Client: A tryptophan sits in a loop at this site on bacterial ADP-ribosylation/crystallin J1. What suits a nanobody facing it?

The target is: MSPTEDTLTLWRPVGPKELELIQQSGMRAFPPRLPDQPIFYPVLTEDYAIKIARDWNVPASGAGFVTRFEVKRDFIAKYDVQEAGGRSHLEYWIPAEDLDAFNAAIAGPIEVVRRFP

The starting nanobody is: QVQLQESGGGLVQPGGSLRLSCAASGFTVYDDLMSWVRQAPGEGREWVSYIIPHSGKAYYARSVKGRFTIARDNVKNTLYLLMDSLKSDDTAVYYCARIQPGLFDHPEGYHWGQGTQVTVSS

Folding the sequences together gives this model.
């Protein structure tokens, strides 16, 4: 019987600078939060990540990217799903101090699945 | 319409305590993600603490965990930061912030107060 890792698919909208840092990690890790950024926030649907990338990343930095990845379910089970303005806008709020552990719980590569403009 | 007004800062000796207040209007602190952020002289801003809407689960930066407590008073619509065991490193302007979910990386998602000065010196 082959081991099957129980994972959850998550998405994260990023700008060009964050994508560059993800690429430098070999598409394996998200970069550390800046000192004024307390929360790393992956989202639970692609459509929500698309909205953020298109509506905020593109105006802010000229481009937006939607990343997709798998995370170990036993890791993410420690956190609550948060509603950000309705049931279609679901996300996790990962404390900045937990990001190293979050990255270690990513199974497989981080993939870019949409690009904007 | 959205307004945040910090108060309660001052000069205090190391080991002392202070309570900061942030009176809010134009929204309900219980329903929104609320945070304290500080800026030391010559430094960038750093987050101190935040509190989850409704549940009230609190999170703290490593440098303040165990010494600071974030709290809400829903009747007064006020956010607090209770600071104990203050150190010189805690000297900063402290800001109250309301943060829009999904926009943690974007300045447009933040509403700030004017800040209140905390000075810890002997």
């Amino acid at each position: 019987m082959s081991p099957t890792e129980d994972t959850l698919t998550l998405w994260r909208p990023v700008g060009p600078k964050e994508l560059e840092l993800i690429q430098q990690s070999g598409m394996r890790a998200f970069p550390p939060r800046l000192p004024d950024q307390p929360i790393f926030y992956p989202v639970l649907t692609e459509d929500y990540a698309i909205k953020i990338a298109r509506d905020w990343n593109v105006p802010a930095s000229g481009a937006g990217f939607v990343t997709r990845f798998e995370v170990k379910r036993d890791f993410i089970a420690k956190y609550d799903v948060q509603e950000a303005g309705g049931r279609s806008h679901l996300e996790y709020w990962i404390p900045a101090e937990d990001l190293d552990a979050f990255n270690a719980a990513i199974a497989g590569p981080i993939e870019v699945v949409r690009r904007f403009p | 319409q959205v307004q945040l007004q910090e108060s309660g800062g001052g000069l205090v000796q190391p080991g002392g305590s202070l309570r900061l207040s942030c009176a809010a209007s134009g929204f309900t602190v219980y329903d929104d993600l609320m945070s304290w952020v500080r800026q030391a002289p010559g430094e960038g801003r750093e987050w101190v603490s935040y509190i989850i809407p409704h549940s009230g689960k609190a999170y703290y930066a490593r440098s303040v965990k165990g010494r600071f407590t974030i709290a809400r008073d829903n009747v007064k619509n006020t956010l607090y930061l209770l600071m104990d065991s203050l150190k010189s490193d805690d000297t900063a302007v402290y800001y109250c912030a309301r943060i829009q979910p999904g926009l943690f990386d974007h300045p447009e998602g933040y509403h700030w107060g004017q800040g209140t000065q905390v000075t810890v010196s002997s």

Consultant: That is target W93, met by the binder's CDR2 and CDR3. Every structure and outcome here comes from comparing computed predictions, not from measurement. Numbering runs sequentially along each chain, without an antibody scheme. Each mutant is built on and compared with the best design so far, the incumbent.

Client: What does G102D+D105T do in CDR3?

Consultant: The model makes binding far less likely. Binder G102 hydrogen-bonds through its backbone to target Y41 and E91, while D105 forms salt bridges with target R12 and R33. The mutant cannot be placed reliably, so losing these is only a plausible cause.

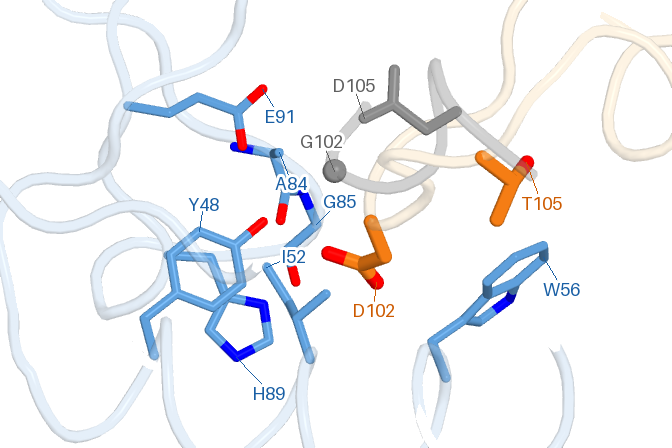
G102D+D105T near target Y48 and E91, with old side chains gray, new ones orange and target residues blue. Throughout, dashed lines are the polar contacts of just the one model drawn; a bond that most other predictions lack is treated as absent in the text.

Client: And L103M+D105L?

Consultant: Predicted binding is much less likely. Binder L103 originally rests on target W56, and leucine at 105 cannot pair with the target's arginines. No dependable pose shows what happens instead.

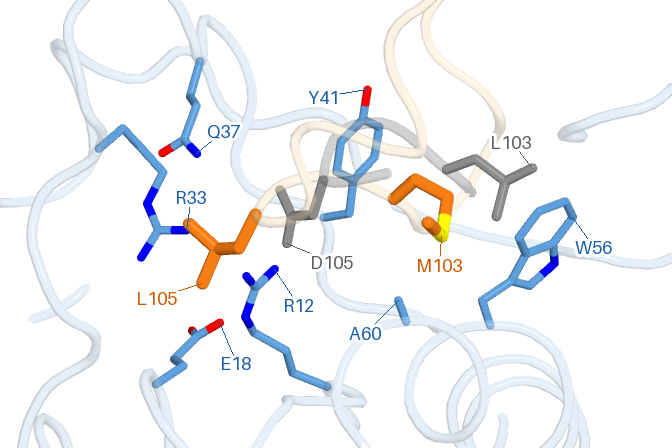
L103M+D105L near target R12, R33 and W56.

Client: What about G102A+F104L?

Consultant: This mutant is less likely to bind, by the model. Alanine loses glycine's hydrogen bonds and only grazes the target. Leucine keeps target I39 and Y41 but loses phenylalanine's contact with W93. Either loss could matter.

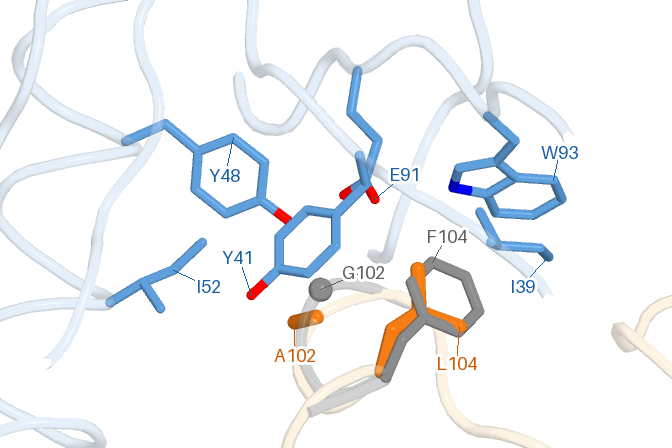
G102A+F104L beside target I39, Y41 and W93.

Client: How does L33R+G102D fare?

Consultant: The modelled chance of binding falls. In CDR1, the new arginine trades target I39 for Y41, W93 and a salt bridge with E91. Binder D102 pairs with target R12 and R33 in place of glycine's hydrogen bonds. The pose changes, so these attractive pairs are not simple additions to the old interface.

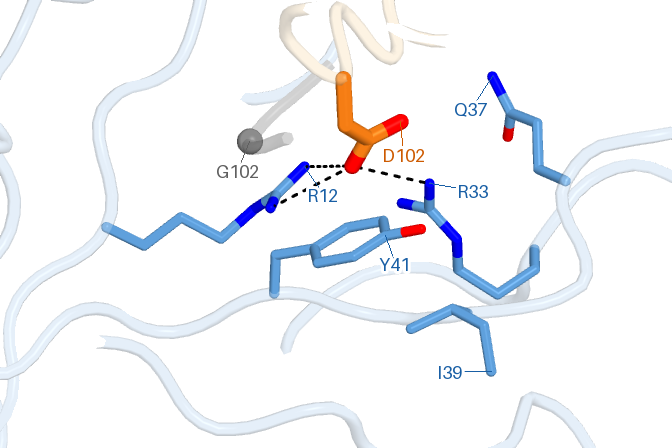
G102D near target R12, R33 and Y41, with the old binder overlaid on the new pose.

Client: And F104I+E108Q?

Consultant: It is more likely to bind, by the model, and becomes the incumbent. Isoleucine keeps target I39, Y41 and W93, so that patch needs no aromatic partner. Glutamine settles against target W56, whereas glutamate has no steady contact, though framework E46 leaves target P35. Neither mutation can take sole credit.

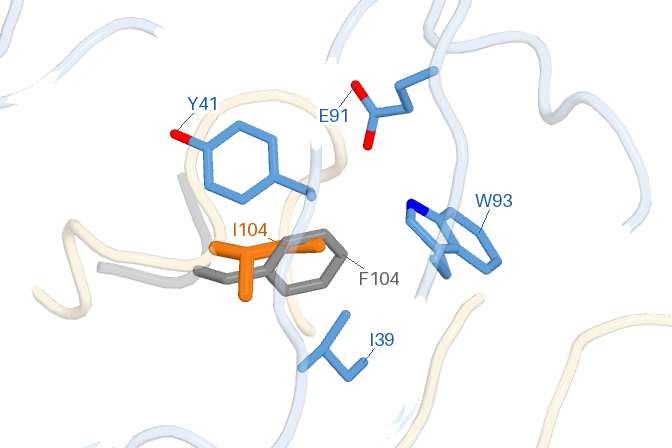
F104I against target I39, Y41 and W93.

Client: What comes of P53R+I99L?

Consultant: Binding becomes far less likely in the prediction. In CDR2, arginine keeps proline's contact with target W93 and adds hydrogen bonds to Q82 and the E83 backbone. Binder position 99, previously without a steady partner, brushes target P38 and I39. These contacts don't explain the drop.

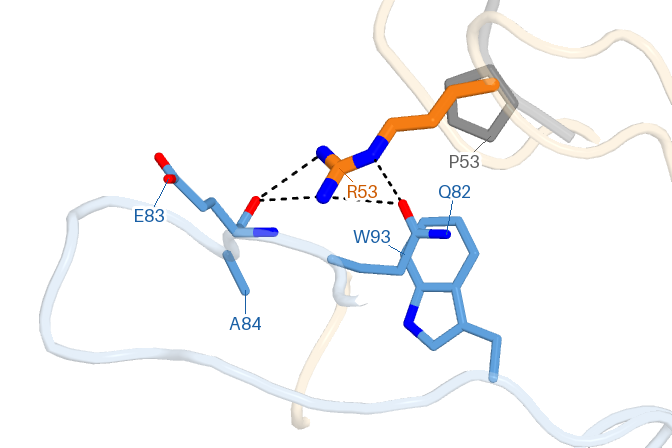
P53R beside target Q82, E83 and W93.

Client: And Y50R+D105Y?

Consultant: The model finds this much less likely to bind. The incumbent's Y50 lies on target P38 and I39, a nonpolar surface that may suit arginine poorly, and tyrosine at 105 lacks the salt-bridging charge. The mutant's placement is too uncertain to confirm either reason.

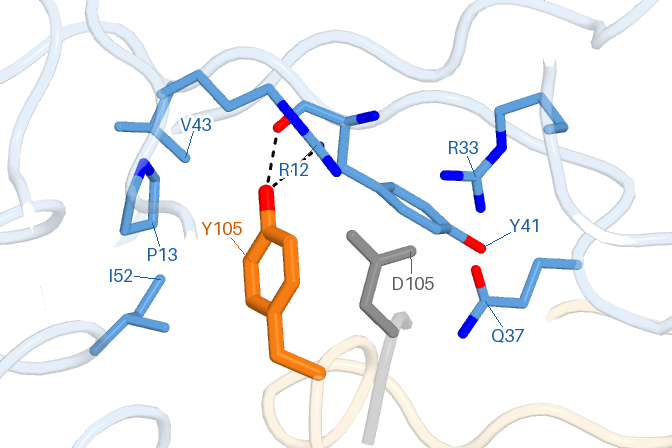
D105Y near target R12, R33 and Y41.

Client: What about Y50W+I52G in CDR2?

Consultant: Predicted binding is less likely. Tryptophan keeps target P38 and I39 and reaches W93 and P95, but glycine gives up isoleucine's contact with W93. The larger ring may not compensate for the missing side chain.

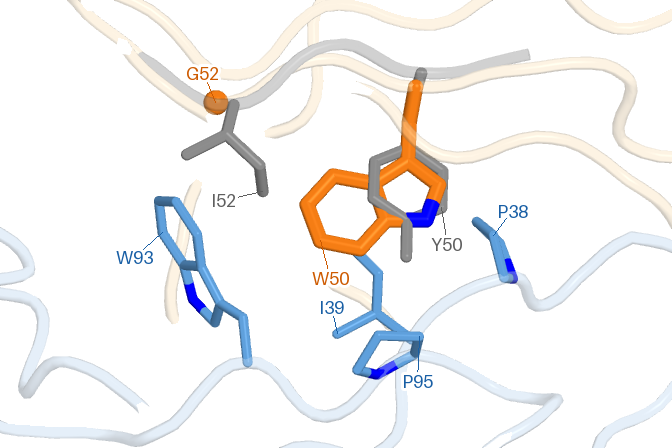
Y50W+I52G beside target P38, I39, W93 and P95.

Client: And I104F+G109P?

Consultant: Its computed chance of binding drops sharply, and no trustworthy pose emerges. Binder G109 only skims target W56, but proline restricts the backbone and could distort CDR3. Phenylalanine at 104 fits in the starting design, which casts suspicion on the proline without isolating it.

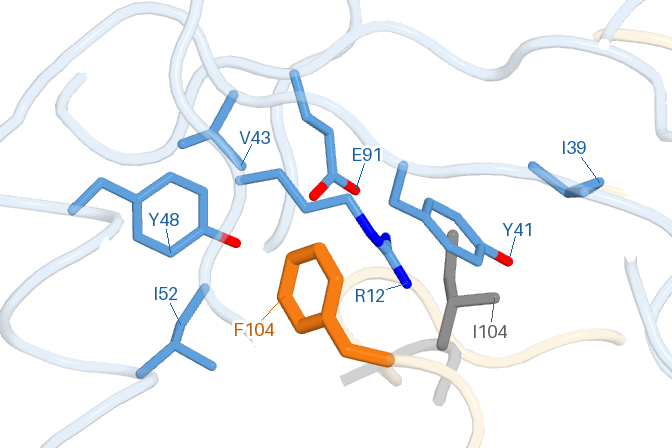
I104F near target I39, Y41 and E91.

Client: How does Y59Q+I104W do?

Consultant: It is far less likely to bind, the model says. Glutamine loses tyrosine's packing against target P95 and just reaches E97. Tryptophan retains isoleucine's partners, but binder D105 comes off target Y41, perhaps through crowding.

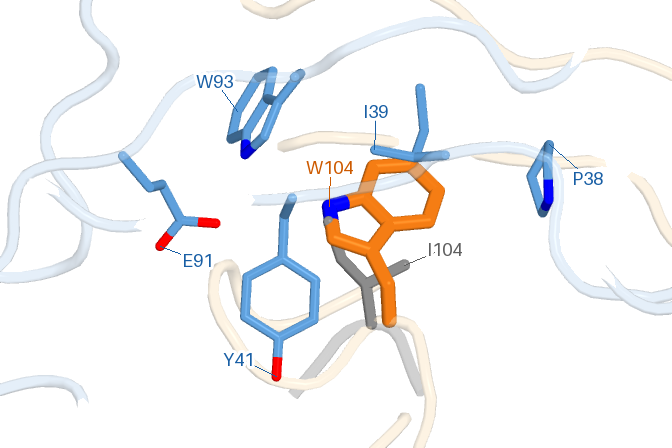
I104W against target I39, Y41 and W93.

Client: And I99L+H106F?

Consultant: The model rates binding more likely, so both mutations carry forward. Phenylalanine keeps histidine's contacts with target W56 and N57 and adds A60; a nonpolar ring may suit that helical surface better. Binder L99 grazes target P38, and Q108 loosens from target W56. The two contributions aren't separated.

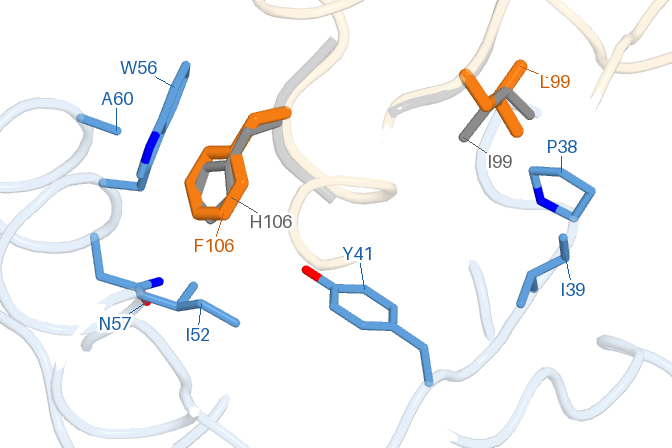
I99L+H106F with target P38, W56, N57 and A60.

Client: What about Y50V+P53R?

Consultant: This mutant is predicted more likely to bind and takes over as incumbent. Valine keeps target P38, while both it and binder L33 lose target I39. Framework W47 gains target Q37. Arginine again hydrogen-bonds to target Q82 and E83 while lying on W93. Those same bonds accompany a steep fall in P53R+I99L, so their value seems to depend on the surrounding residues.

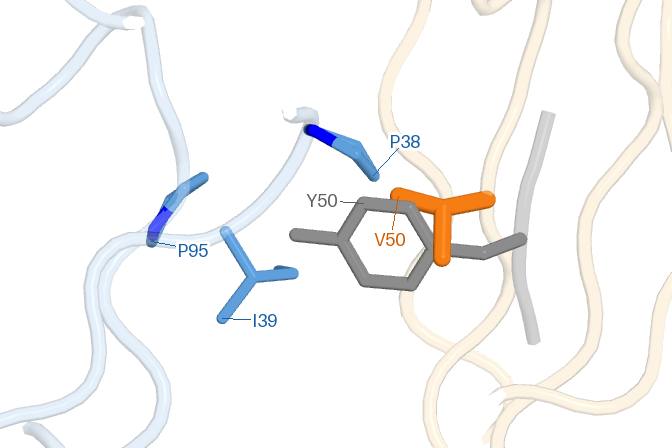
Y50V beside target P38, I39 and P95.

Client: And P101K+Q108Y?

Consultant: Modelled binding is much less likely. Lysine keeps target W93 but loses proline's contact with A84. Tyrosine leaves the edge of target W56 for D36, Q37 and P38, possibly displacing binder W47, which loses D36 and Q37. Binder G102 also loses its bond to target E91.

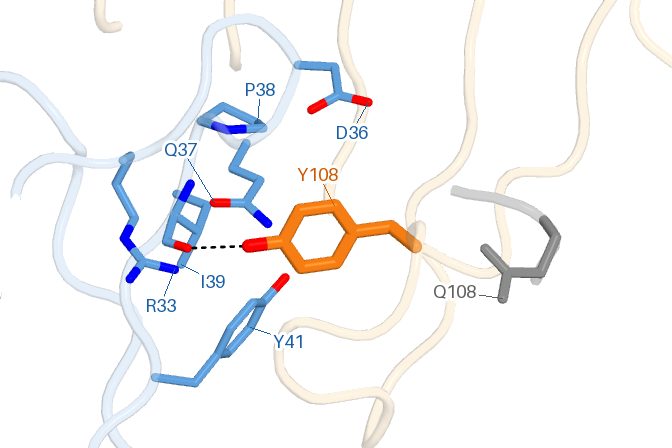
Q108Y near target D36, Q37 and P38, with the old binder overlaid on the new pose.

Client: What does I104P+P107N do?

Consultant: It leaves binding far less likely, by the model. Proline at 104 abandons target I39, Y41 and W93, and binder D105 also loses Y41. Asparagine, like the proline it replaces, makes only glancing contact around target D36. Lost hydrophobic packing is a likely cost.

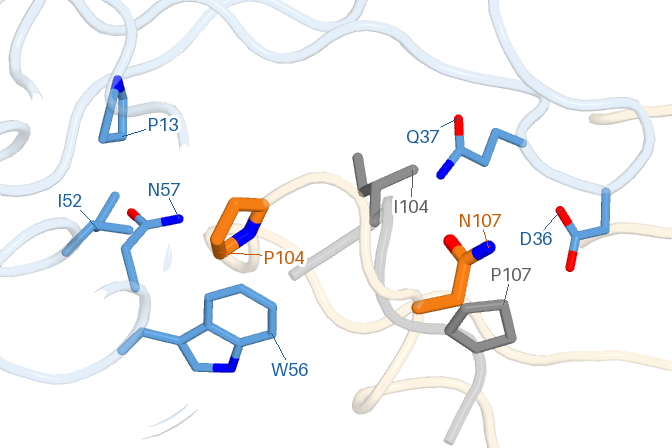
I104P+P107N near target D36, Q37 and W56, with the old binder overlaid on the new pose.

Client: And V50Y+I104H?

Consultant: The predicted likelihood of binding falls steeply. Binder Y50 and L33 regain target I39, while W47 loses target Q37. Histidine hydrogen-bonds to target Y41 but drops I39 and W93, suggesting that a polar bond is a poor exchange for broad nonpolar contact.

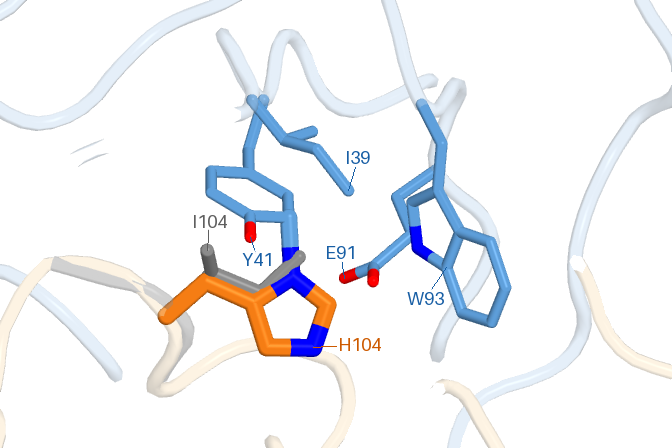
I104H beside target I39, Y41 and W93.

Client: How about P101S+G102R?

Consultant: By the model, it is much less likely to bind. Serine keeps target A84 and bonds to E91 but loses W93. Arginine forfeits glycine's backbone bonds and lies against target Y48, near K51, whose positive charge may repel it.

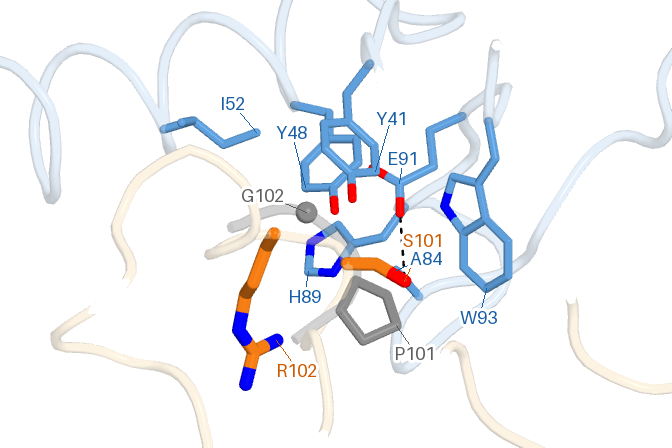
P101S+G102R with target Y48, A84, E91 and W93.

Client: And G102R+I104R?

Consultant: Binding is computed to be far less likely. Binder R102 bonds to target H89 instead of Y41 and E91. Binder R104 keeps target Y41, bonds to Y48 and pairs with E91, but leaves I39 and W93. The new polar contacts apparently cannot replace the old fit.

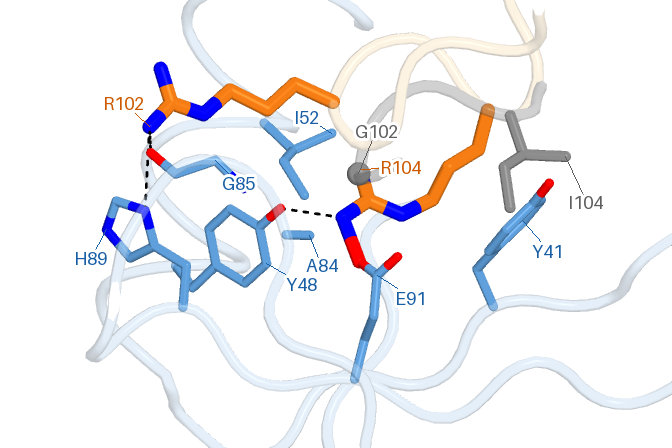
G102R+I104R near target Y41, Y48, H89 and E91.

Client: Which design comes out best?

Consultant: The one carrying Y50V+P53R+I99L+F104I+H106F+E108Q. The model is confident of its interface and finds it far more likely to bind than the start.

Its sequence is: QVQLQESGGGLVQPGGSLRLSCAASGFTVYDDLMSWVRQAPGEGREWVSVIIRHSGKAYYARSVKGRFTIARDNVKNTLYLLMDSLKSDDTAVYYCARLQPGLIDFPQGYHWGQGTQVTVSS

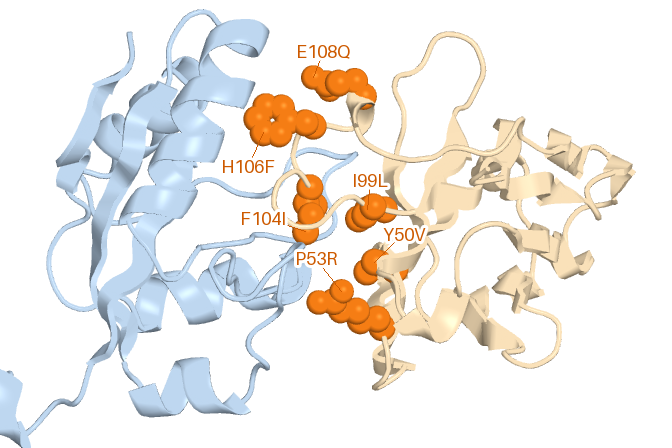
The final complex, with the target pale blue, the binder pale orange and the mutated side chains as orange spheres.

Client: So what does this target want from a binder?

Consultant: The predictions favor a CDR3 with proline at 101 against target A84 and W93, glycine at 102 bonding to target Y41 and E91, and aspartate at 105 facing target R12 and R33. They favor a hydrophobic residue such as isoleucine at 104, spanning target I39, Y41 and W93, and nonpolar side chains at 103 and 106 on target W56.

Elsewhere, they favor binder I52 on target W93, Y59 on target P95, and a small V50 together with a hydrogen-bonding R53. Framework W47 holds the target's P35 to P38 stretch, and binder K65 pairs with target E97.

They disfavor mutants that replace binder G102 or D105, or put proline, tryptophan or a polar residue at 104, although paired mutations leave individual blame uncertain. Extra hydrogen bonds or salt bridges alone do not reliably improve predicted binding.